The target was holo-[acyl-carrier-protein] synthase from Candidatus Desantisbacteria.

Target sequence: MIEGIGIDIVEVKKIRAALRKWGDGFLKKVFTGNEKKYCGSKRFPLLHFAGRFAAKEAIAKALKTGFWRKGLKWTDFEIINNGDGVAEVRVGERQKKRLRGRKVLVSISHCKDYAVANAIIFKK

Starting nanobody, numbered sequentially along the chain: QVQLVESGGGLVQAGGSLRLSCAASGSVTDSDDRGWYRQAPGKQRELVAAINPLGSTRYADSVKGRFTLSRDNAKNTVYLQMNSLKPEDTAVYYCNVNHDGDYWGQGTQVTVSS

The predicted pose of the binder on its target:
Amino acid sequence: MIEGIGIDIVEVKKIRAALRKWGDGFLKKVFTGNEKKYCGSKRFPLLHFAGRFAAKEAIAKALKTGFWRKGLKWTDFEIINNGDGVAEVRVGERQKKRLRGRKVLVSISHCKDYAVANAIIFKK
Amino acid sequence: QVQLVESGGGLVQAGGSLRLSCAASGSVTDSDDRGWYRQAPGKQRELVAAINPLGSTRYADSVKGRFTLSRDNAKNTVYLQMNSLKPEDTAVYYCNVNHDGDYWGQGTQVTVSS
Repeated sequence: MIEGIGIDIVEVKKIRAALRKWGDGFLKKVFTGNEKKYCGSKRFPLLHFAGRFAAKEAIAKALKTGFWRKGLKWTDFEIINNGDGVAEVRVGERQKKRLRGRKVLVSISHCKDYAVANAIIFKK
Repeated sequence: QVQLVESGGGLVQAGGSLRLSCAASGSVTDSDDRGWYRQAPGKQRELVAAINPLGSTRYADSVKGRFTLSRDNAKNTVYLQMNSLKPEDTAVYYCNVNHDGDYWGQGTQVTVSS
């Protein structure tokens, strides 16, 4: 059963600006080490960073509590690409009890200037 | 270590305006999530407005169109401009920083009389 849905759109130029201003400090706050390695290995790293940022914002909206209420960290959700490039969400230990019996689904798309993601919280 | 200093609360008549301020010090930067929550007597603390590391803002439905969150990077301060205030906006308002965990100010009382 669907318990929540969220969507977010991110301008790639805003990711670029955050990186110019804050550098690796920004990356460490938002992305896991695995996410940084994956996105950094891609031909267009900023598109992949923007996509993951959008996905995490979409997840937060689908949870209806946002990142601010329970001390959610951006890294509590890790976006993983499997062999076919399909995005999956790994839920960190801090959030596993909150999401018991649930699945977090995301879909990410981008063009040159934007990344968009949606998220669905699904109870099995 | 994070220090938050809130100001701007008070008593105002319905339809009036107030501007809340939250100055941050320590390791807080513009890359941290920041925002405002409120808590009325007997109720749970609820989100009012927040700004993410990219500068995007979010608002509770009950305040959308009336409240505006902004920040002044030079002063490391976020502001909440509250217009068209209603008695149901009466609460203690807390500023918040999510800097690898939640940090809260002491709260400032906002009272809106009819």

Every structure and outcome here was computed, and none was measured in an experiment.

The first design combined L54I and S56Q in CDR2 with G101R in CDR3, and was predicted to bind more tightly than the starting nanobody. I54 kept leucine's contacts with the target's K14, I15, F26 and F53, a largely hydrophobic helical patch. Where serine had only grazed target K14, the longer Q56 reached a strand and hydrogen-bonded to the backbone of target I9. R101, like the glycine, made no lasting contact. Elsewhere, binder D30 and N98 gained hydrogen bonds, while D100 lost its salt bridge to target K73. No single edit could be credited, and all three were carried into the new reference.

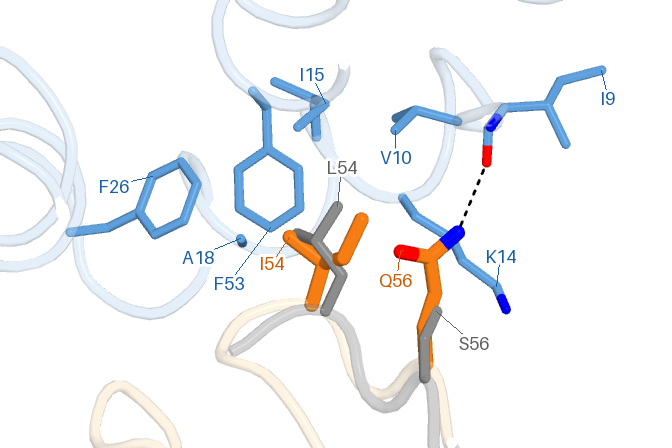
L54I and S56Q near target I9, K14, I15, F26 and F53, with old side chains gray, new ones orange and target residues blue. These views use one predicted model apiece and draw its polar contacts as dashes; some don't hold up in repeat predictions, and the text doesn't count them.

D100Y, in CDR3, was expected to hurt. The aspartate had only brushed target K73, and the tyrosine did little more against K29 and K73, while binder H99 lost its backbone hydrogen bond to target K29. The ring apparently found little to bury, and removing a negative charge near lysines may have added to the cost.

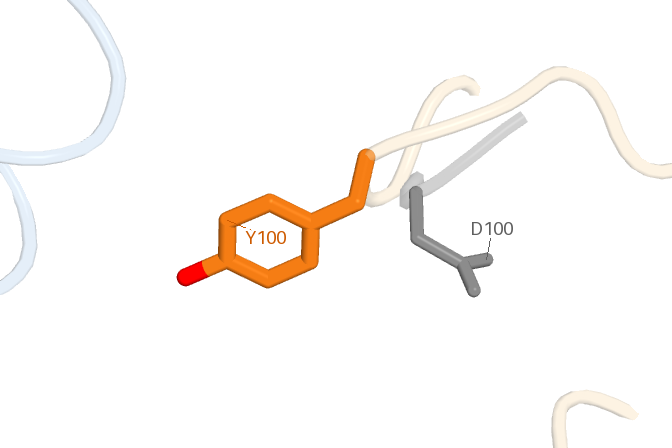
D100Y, with no target residue close enough to be drawn.

D30T and D33Y in CDR1, together with D100I, were strongly disfavored by the calculation. No reliable binding arrangement emerged, so only the old contacts could be read. Binder D30 had formed a salt bridge with target K21 and a hydrogen bond with W22, and D33 had done likewise with target R69 and W74. Stripping three carboxylates from a partner of this basic surface plausibly cost too much.

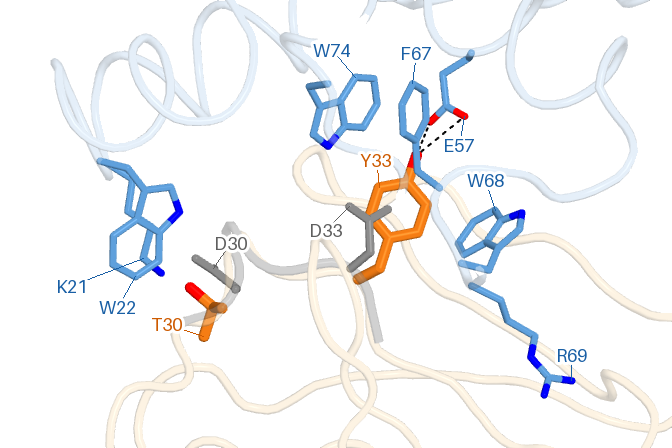
D33Y and D30T near target K21, W22, R69 and W74.

With D33M alone, predicted binding was reduced. Methionine lay against the target's F67, W68 and W74, but could supply neither the salt bridge to R69 nor the hydrogen bond to W74. Binder N98 also lost two hydrogen bonds, although S31 and D102 gained one each. Despite its aromatic surroundings, position 33 seemed better served by a charged hydrogen-bond acceptor.

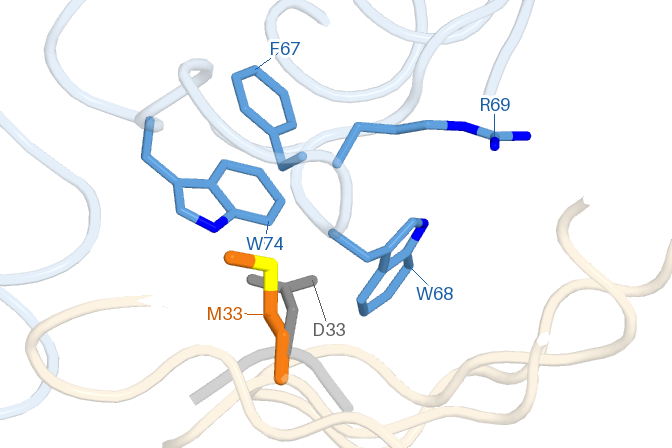
D33M among target F67, W68, R69 and W74.

Pairing P53Y in CDR2 with D100T was expected to reduce affinity sharply. The complex could not be modelled with confidence. The binder's compact, rigid P53 had nestled against target F26 and W74, and tyrosine may have crowded that space or loosened the loop. D100 had made little contact, but its replacement could have contributed too.

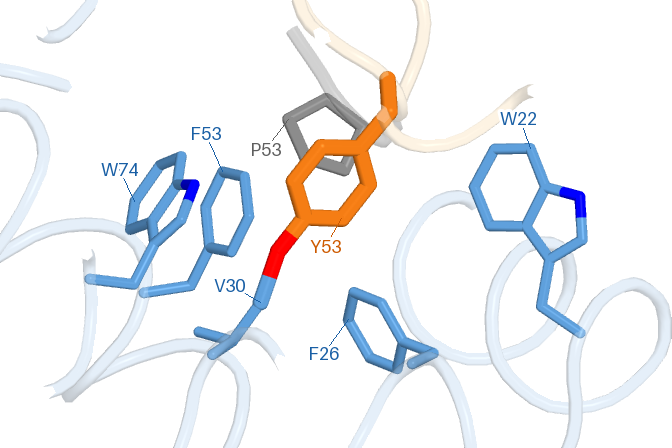
P53Y near target W22, F26, V30, F53 and W74.

The design carrying N52V and Q56R in CDR2 and D102W in CDR3 was predicted to bind much more weakly. Its placement on the target was uncertain. Each replaced residue had made a hydrogen bond: N52 to target E57, Q56 to the backbone of I9, and D102 to the backbone of G71. Valine has no polar side-chain group, and the other two edits added bulk, but their effects could not be separated.

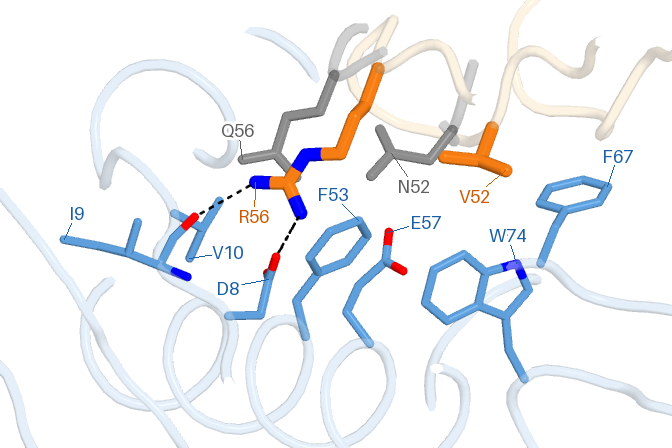
Q56R and N52V near target D8, I9, F53 and E57.

D33A with N98D in CDR3 was also expected to hurt badly, and gave no dependable model of the complex. Alanine removed the carboxylate that had engaged target R69 and W74. Binder N98 had hydrogen-bonded to the backbone of target R69 and L72, in a loop. If its amide was donating to carbonyls there, aspartate could not have taken over.

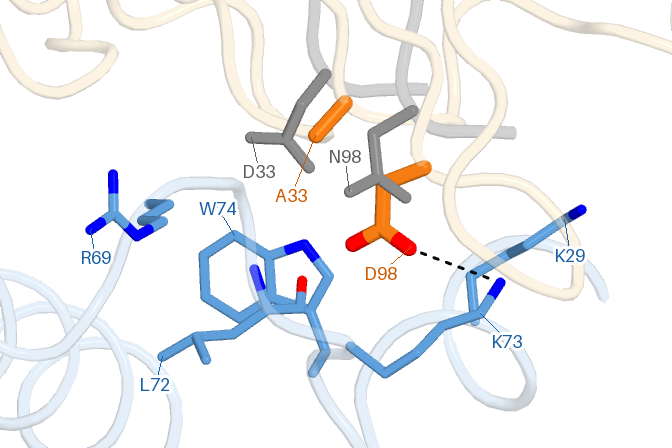
N98D and D33A near target K29, R69, L72, K73 and W74.

Predicted binding fell steeply with N52Y, I54V and D102S. Again the nanobody found no convincing position. Its N52 had fitted against target F53 while bonding to E57, a space that may be too tight for tyrosine. Valine offered less surface to the hydrophobic patch, and serine may not have reached the backbone of target G71 as D102 had.

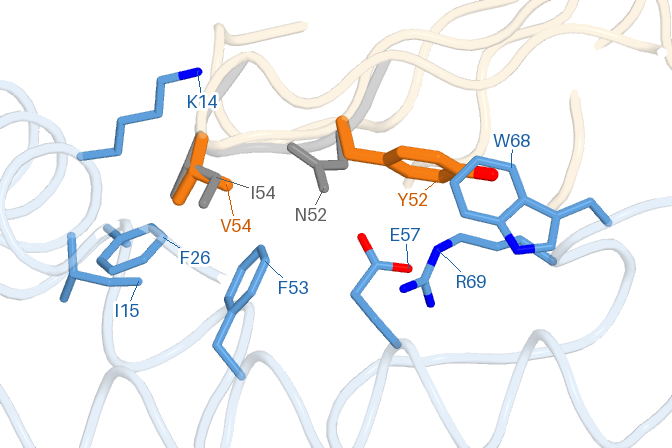
I54V and N52Y laid onto the earlier design's pose, near target I15, F26, F53 and E57.

The calculation heavily disfavored P53W with I54F, which left the binding mode unresolved. These neighboring CDR2 positions had both rested on target F26, with P53 also touching W74 and I54 touching K14, I15 and F53. Two large rings side by side probably overfilled the site, even though their hydrophobic character matched it.

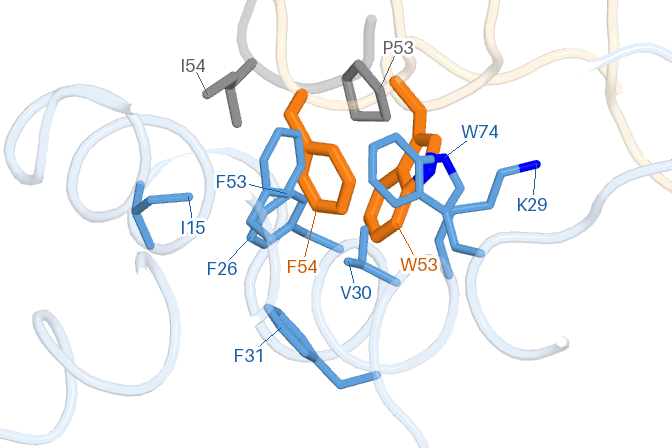
I54F and P53W laid onto the earlier design's pose, near target I15, F26, V30, F53 and W74.

D30E, D32N and D33I, all in CDR1, were expected to reduce affinity. E30 stayed against target W22 but lost the hydrogen bond to it and the salt bridge to K21. Neutral N32 only skimmed target K29, aspartate's former salt-bridge partner, and I33 made no consistent contact. Binder R34 and P53 picked up new contacts, which apparently did not make up for three lost charge pairs.

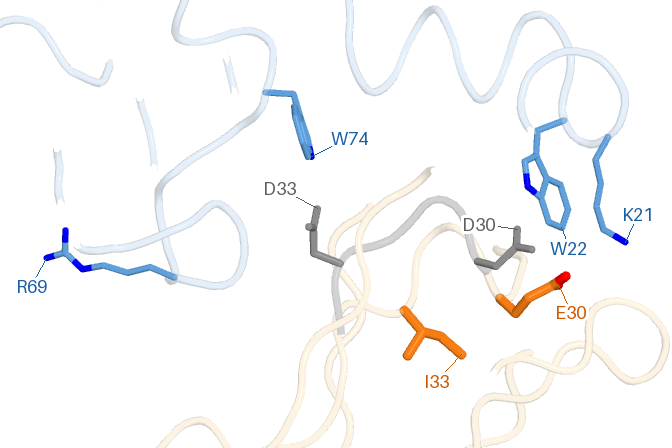
D30E and D33I near target K21, W22, R69 and W74.

S31N in CDR1 with D102T improved predicted binding. Serine had hardly reached target W22 and K29, whereas N31 settled against the helix at W22 and F26 and hydrogen-bonded to the backbone of G25. T102 gave up the hydrogen bond to target G71, and binder Y37, A50 and R58 lost contacts with target F67 or W68. The new contacts pointed to position 31 as the likelier source of the gain, though neither edit was tested alone. Both entered the reference.

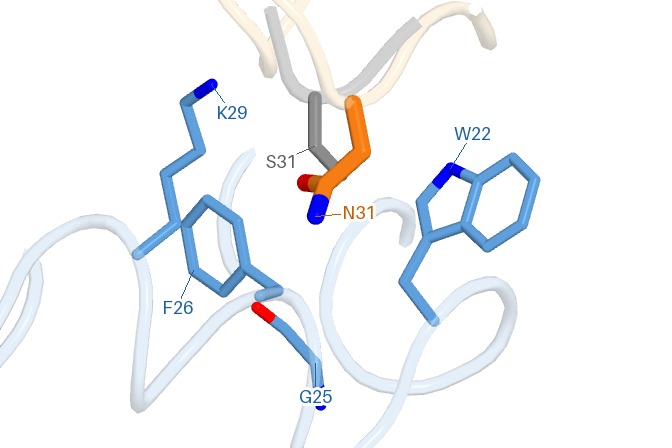
S31N beside target W22, G25, F26 and K29.

A design with D32E, D33H and I54V was predicted to bind far more weakly. E32 preserved the salt bridge to target K29, but H33 lost contact with W74 and only grazed E57, and the smaller V54 no longer reached target I15. Binder N31 and N98 lost hydrogen bonds, and P53 slipped off target F26, suggesting that the disturbance spread across all three CDRs.

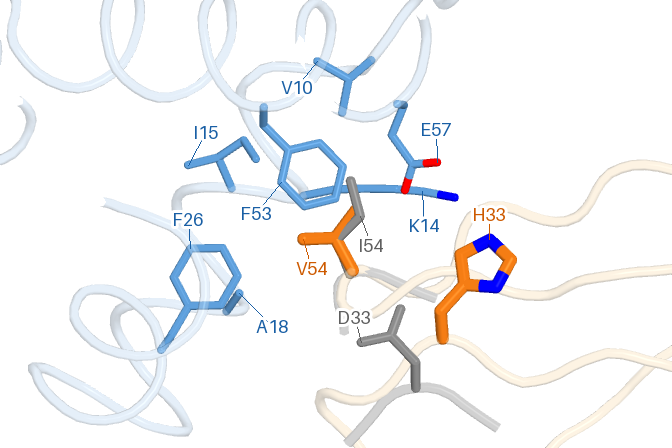
I54V and D33H near target K14, I15, F26, F53 and E57.

N52V with I54D was expected to hurt severely. No trustworthy complex was obtained. Valine could not keep N52's hydrogen bond to target E57, and aspartate put a charge where isoleucine had met target I15, F26 and F53. Burying a carboxylate is generally costly, and nearby target K14 apparently did not rescue the pair.

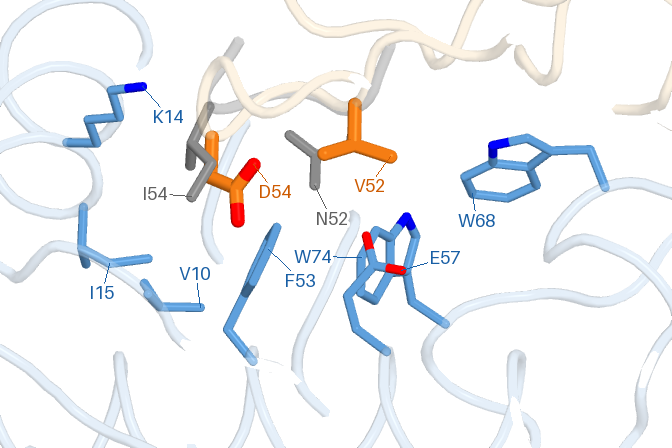
I54D and N52V laid onto the earlier design's pose, near target K14, I15, F53 and E57.

The single edit N31Y was expected to enhance affinity. Tyrosine gave up the hydrogen bond to target G25 but spread across W22, G25, F26 and K29. Glycine leaves an open spot on a helix, which a flat ring can plausibly cover. Binder P53 gained contacts with target V30 and F53, and N98 a hydrogen bond to the backbone of L72. Binder T29 left target W22, and D30 lost its salt bridge and hydrogen bond. This design became the reference.

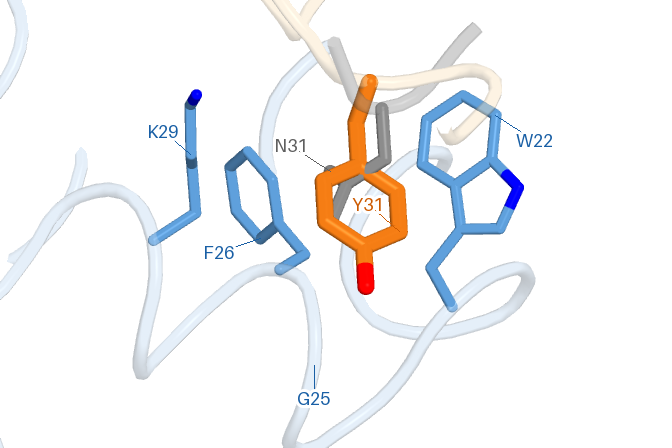
N31Y against target W22, G25, F26 and K29.

D30N left predicted binding essentially unchanged. Aspartate and asparagine both simply leaned on target W22. With the salt bridge to target K21 already gone, the charge seemed to matter little, and the reference kept D30.

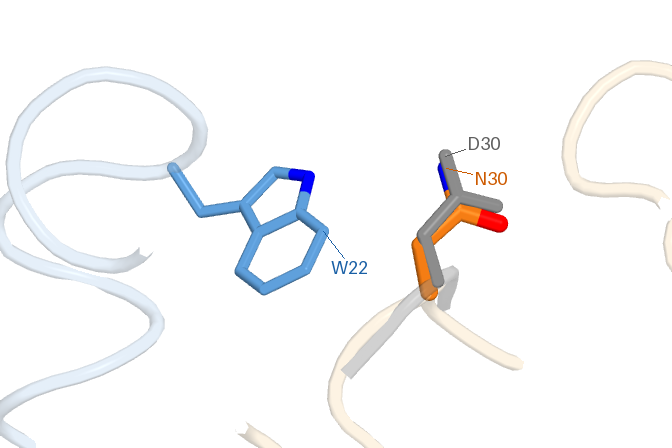
D30N beside target W22.

Y31F with D33G was strongly disfavored by the calculation. F31 retained contact with target W22, G25 and K29 but lost F26, while glycine abandoned both the R69 salt bridge and the W74 contacts. Given the earlier D33M result, losing aspartate was the likelier cause, and the value of the tyrosine hydroxyl remained unsettled.

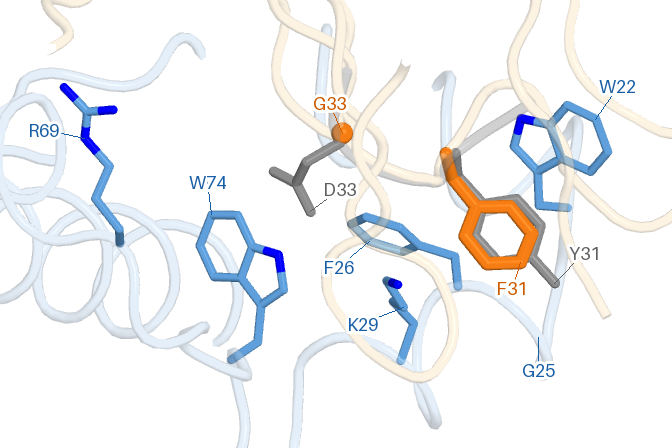
Y31F and D33G near target W22, G25, F26, K29, R69 and W74.

P53M and R58L, both in CDR2, reduced predicted binding. Methionine kept proline's contacts and added target W22, but binder N52 lost target F53, and I54 lost I15 and F26. The longer, more flexible residue may have displaced its neighbors. L58 removed a positive charge close to target K61 and R69, yet also lost arginine's contact with K61. A new hydrogen bond from binder Q56 to target D8 did not appear to compensate.

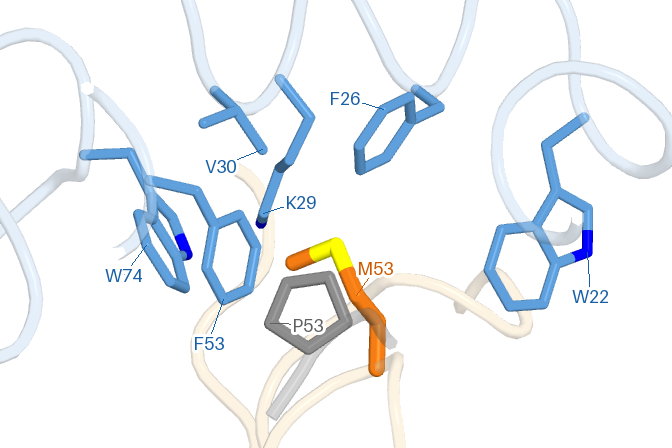
P53M among target W22, F26, V30, F53 and W74.

The best design overall was the one produced by N31Y. It differed from the start by S31Y, L54I, S56Q, G101R and D102T, and was predicted to bind far more tightly, with a confidently modelled interface.

Final sequence: QVQLVESGGGLVQAGGSLRLSCAASGSVTDYDDRGWYRQAPGKQRELVAAINPIGQTRYADSVKGRFTLSRDNAKNTVYLQMNSLKPEDTAVYYCNVNHDRTYWGQGTQVTVSS

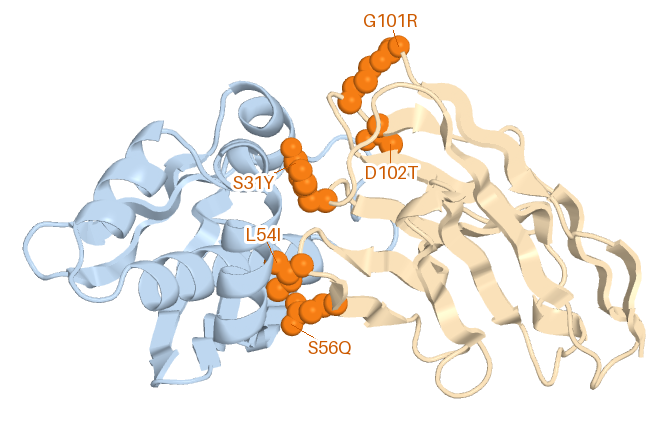
The whole final complex, with the target pale blue, the binder pale orange and side chains that differ from the start as orange spheres.

The predictions favored a binder that covered the target's hydrophobic helical surface with closely fitting side chains and met the surrounding basic residues with acids. The clearest preferences were tyrosine at binder position 31, across target W22, G25, F26 and K29, and aspartate at 33, engaging R69 and W74. Every design that replaced D33 fared worse. D100 was also preferred to tyrosine, whereas position 30 tolerated a neutral amide once Y31 was present.

The other preferences rested on combined edits and were less certain. In CDR2, the favored designs had a small polar N52 for target E57, a compact P53 against F26 and W74, an aliphatic I54 on the I15, F26 and F53 patch, and Q56 reaching the backbone of I9. They also kept an acid at binder position 32 for target K29, and the amide of N98 for the loop backbone at L72. The calculations argued against bulky rings at binder positions 52 to 54, a smaller or charged residue at 54, and trading away the salt bridges of D32 and D33 for extra hydrophobic surface.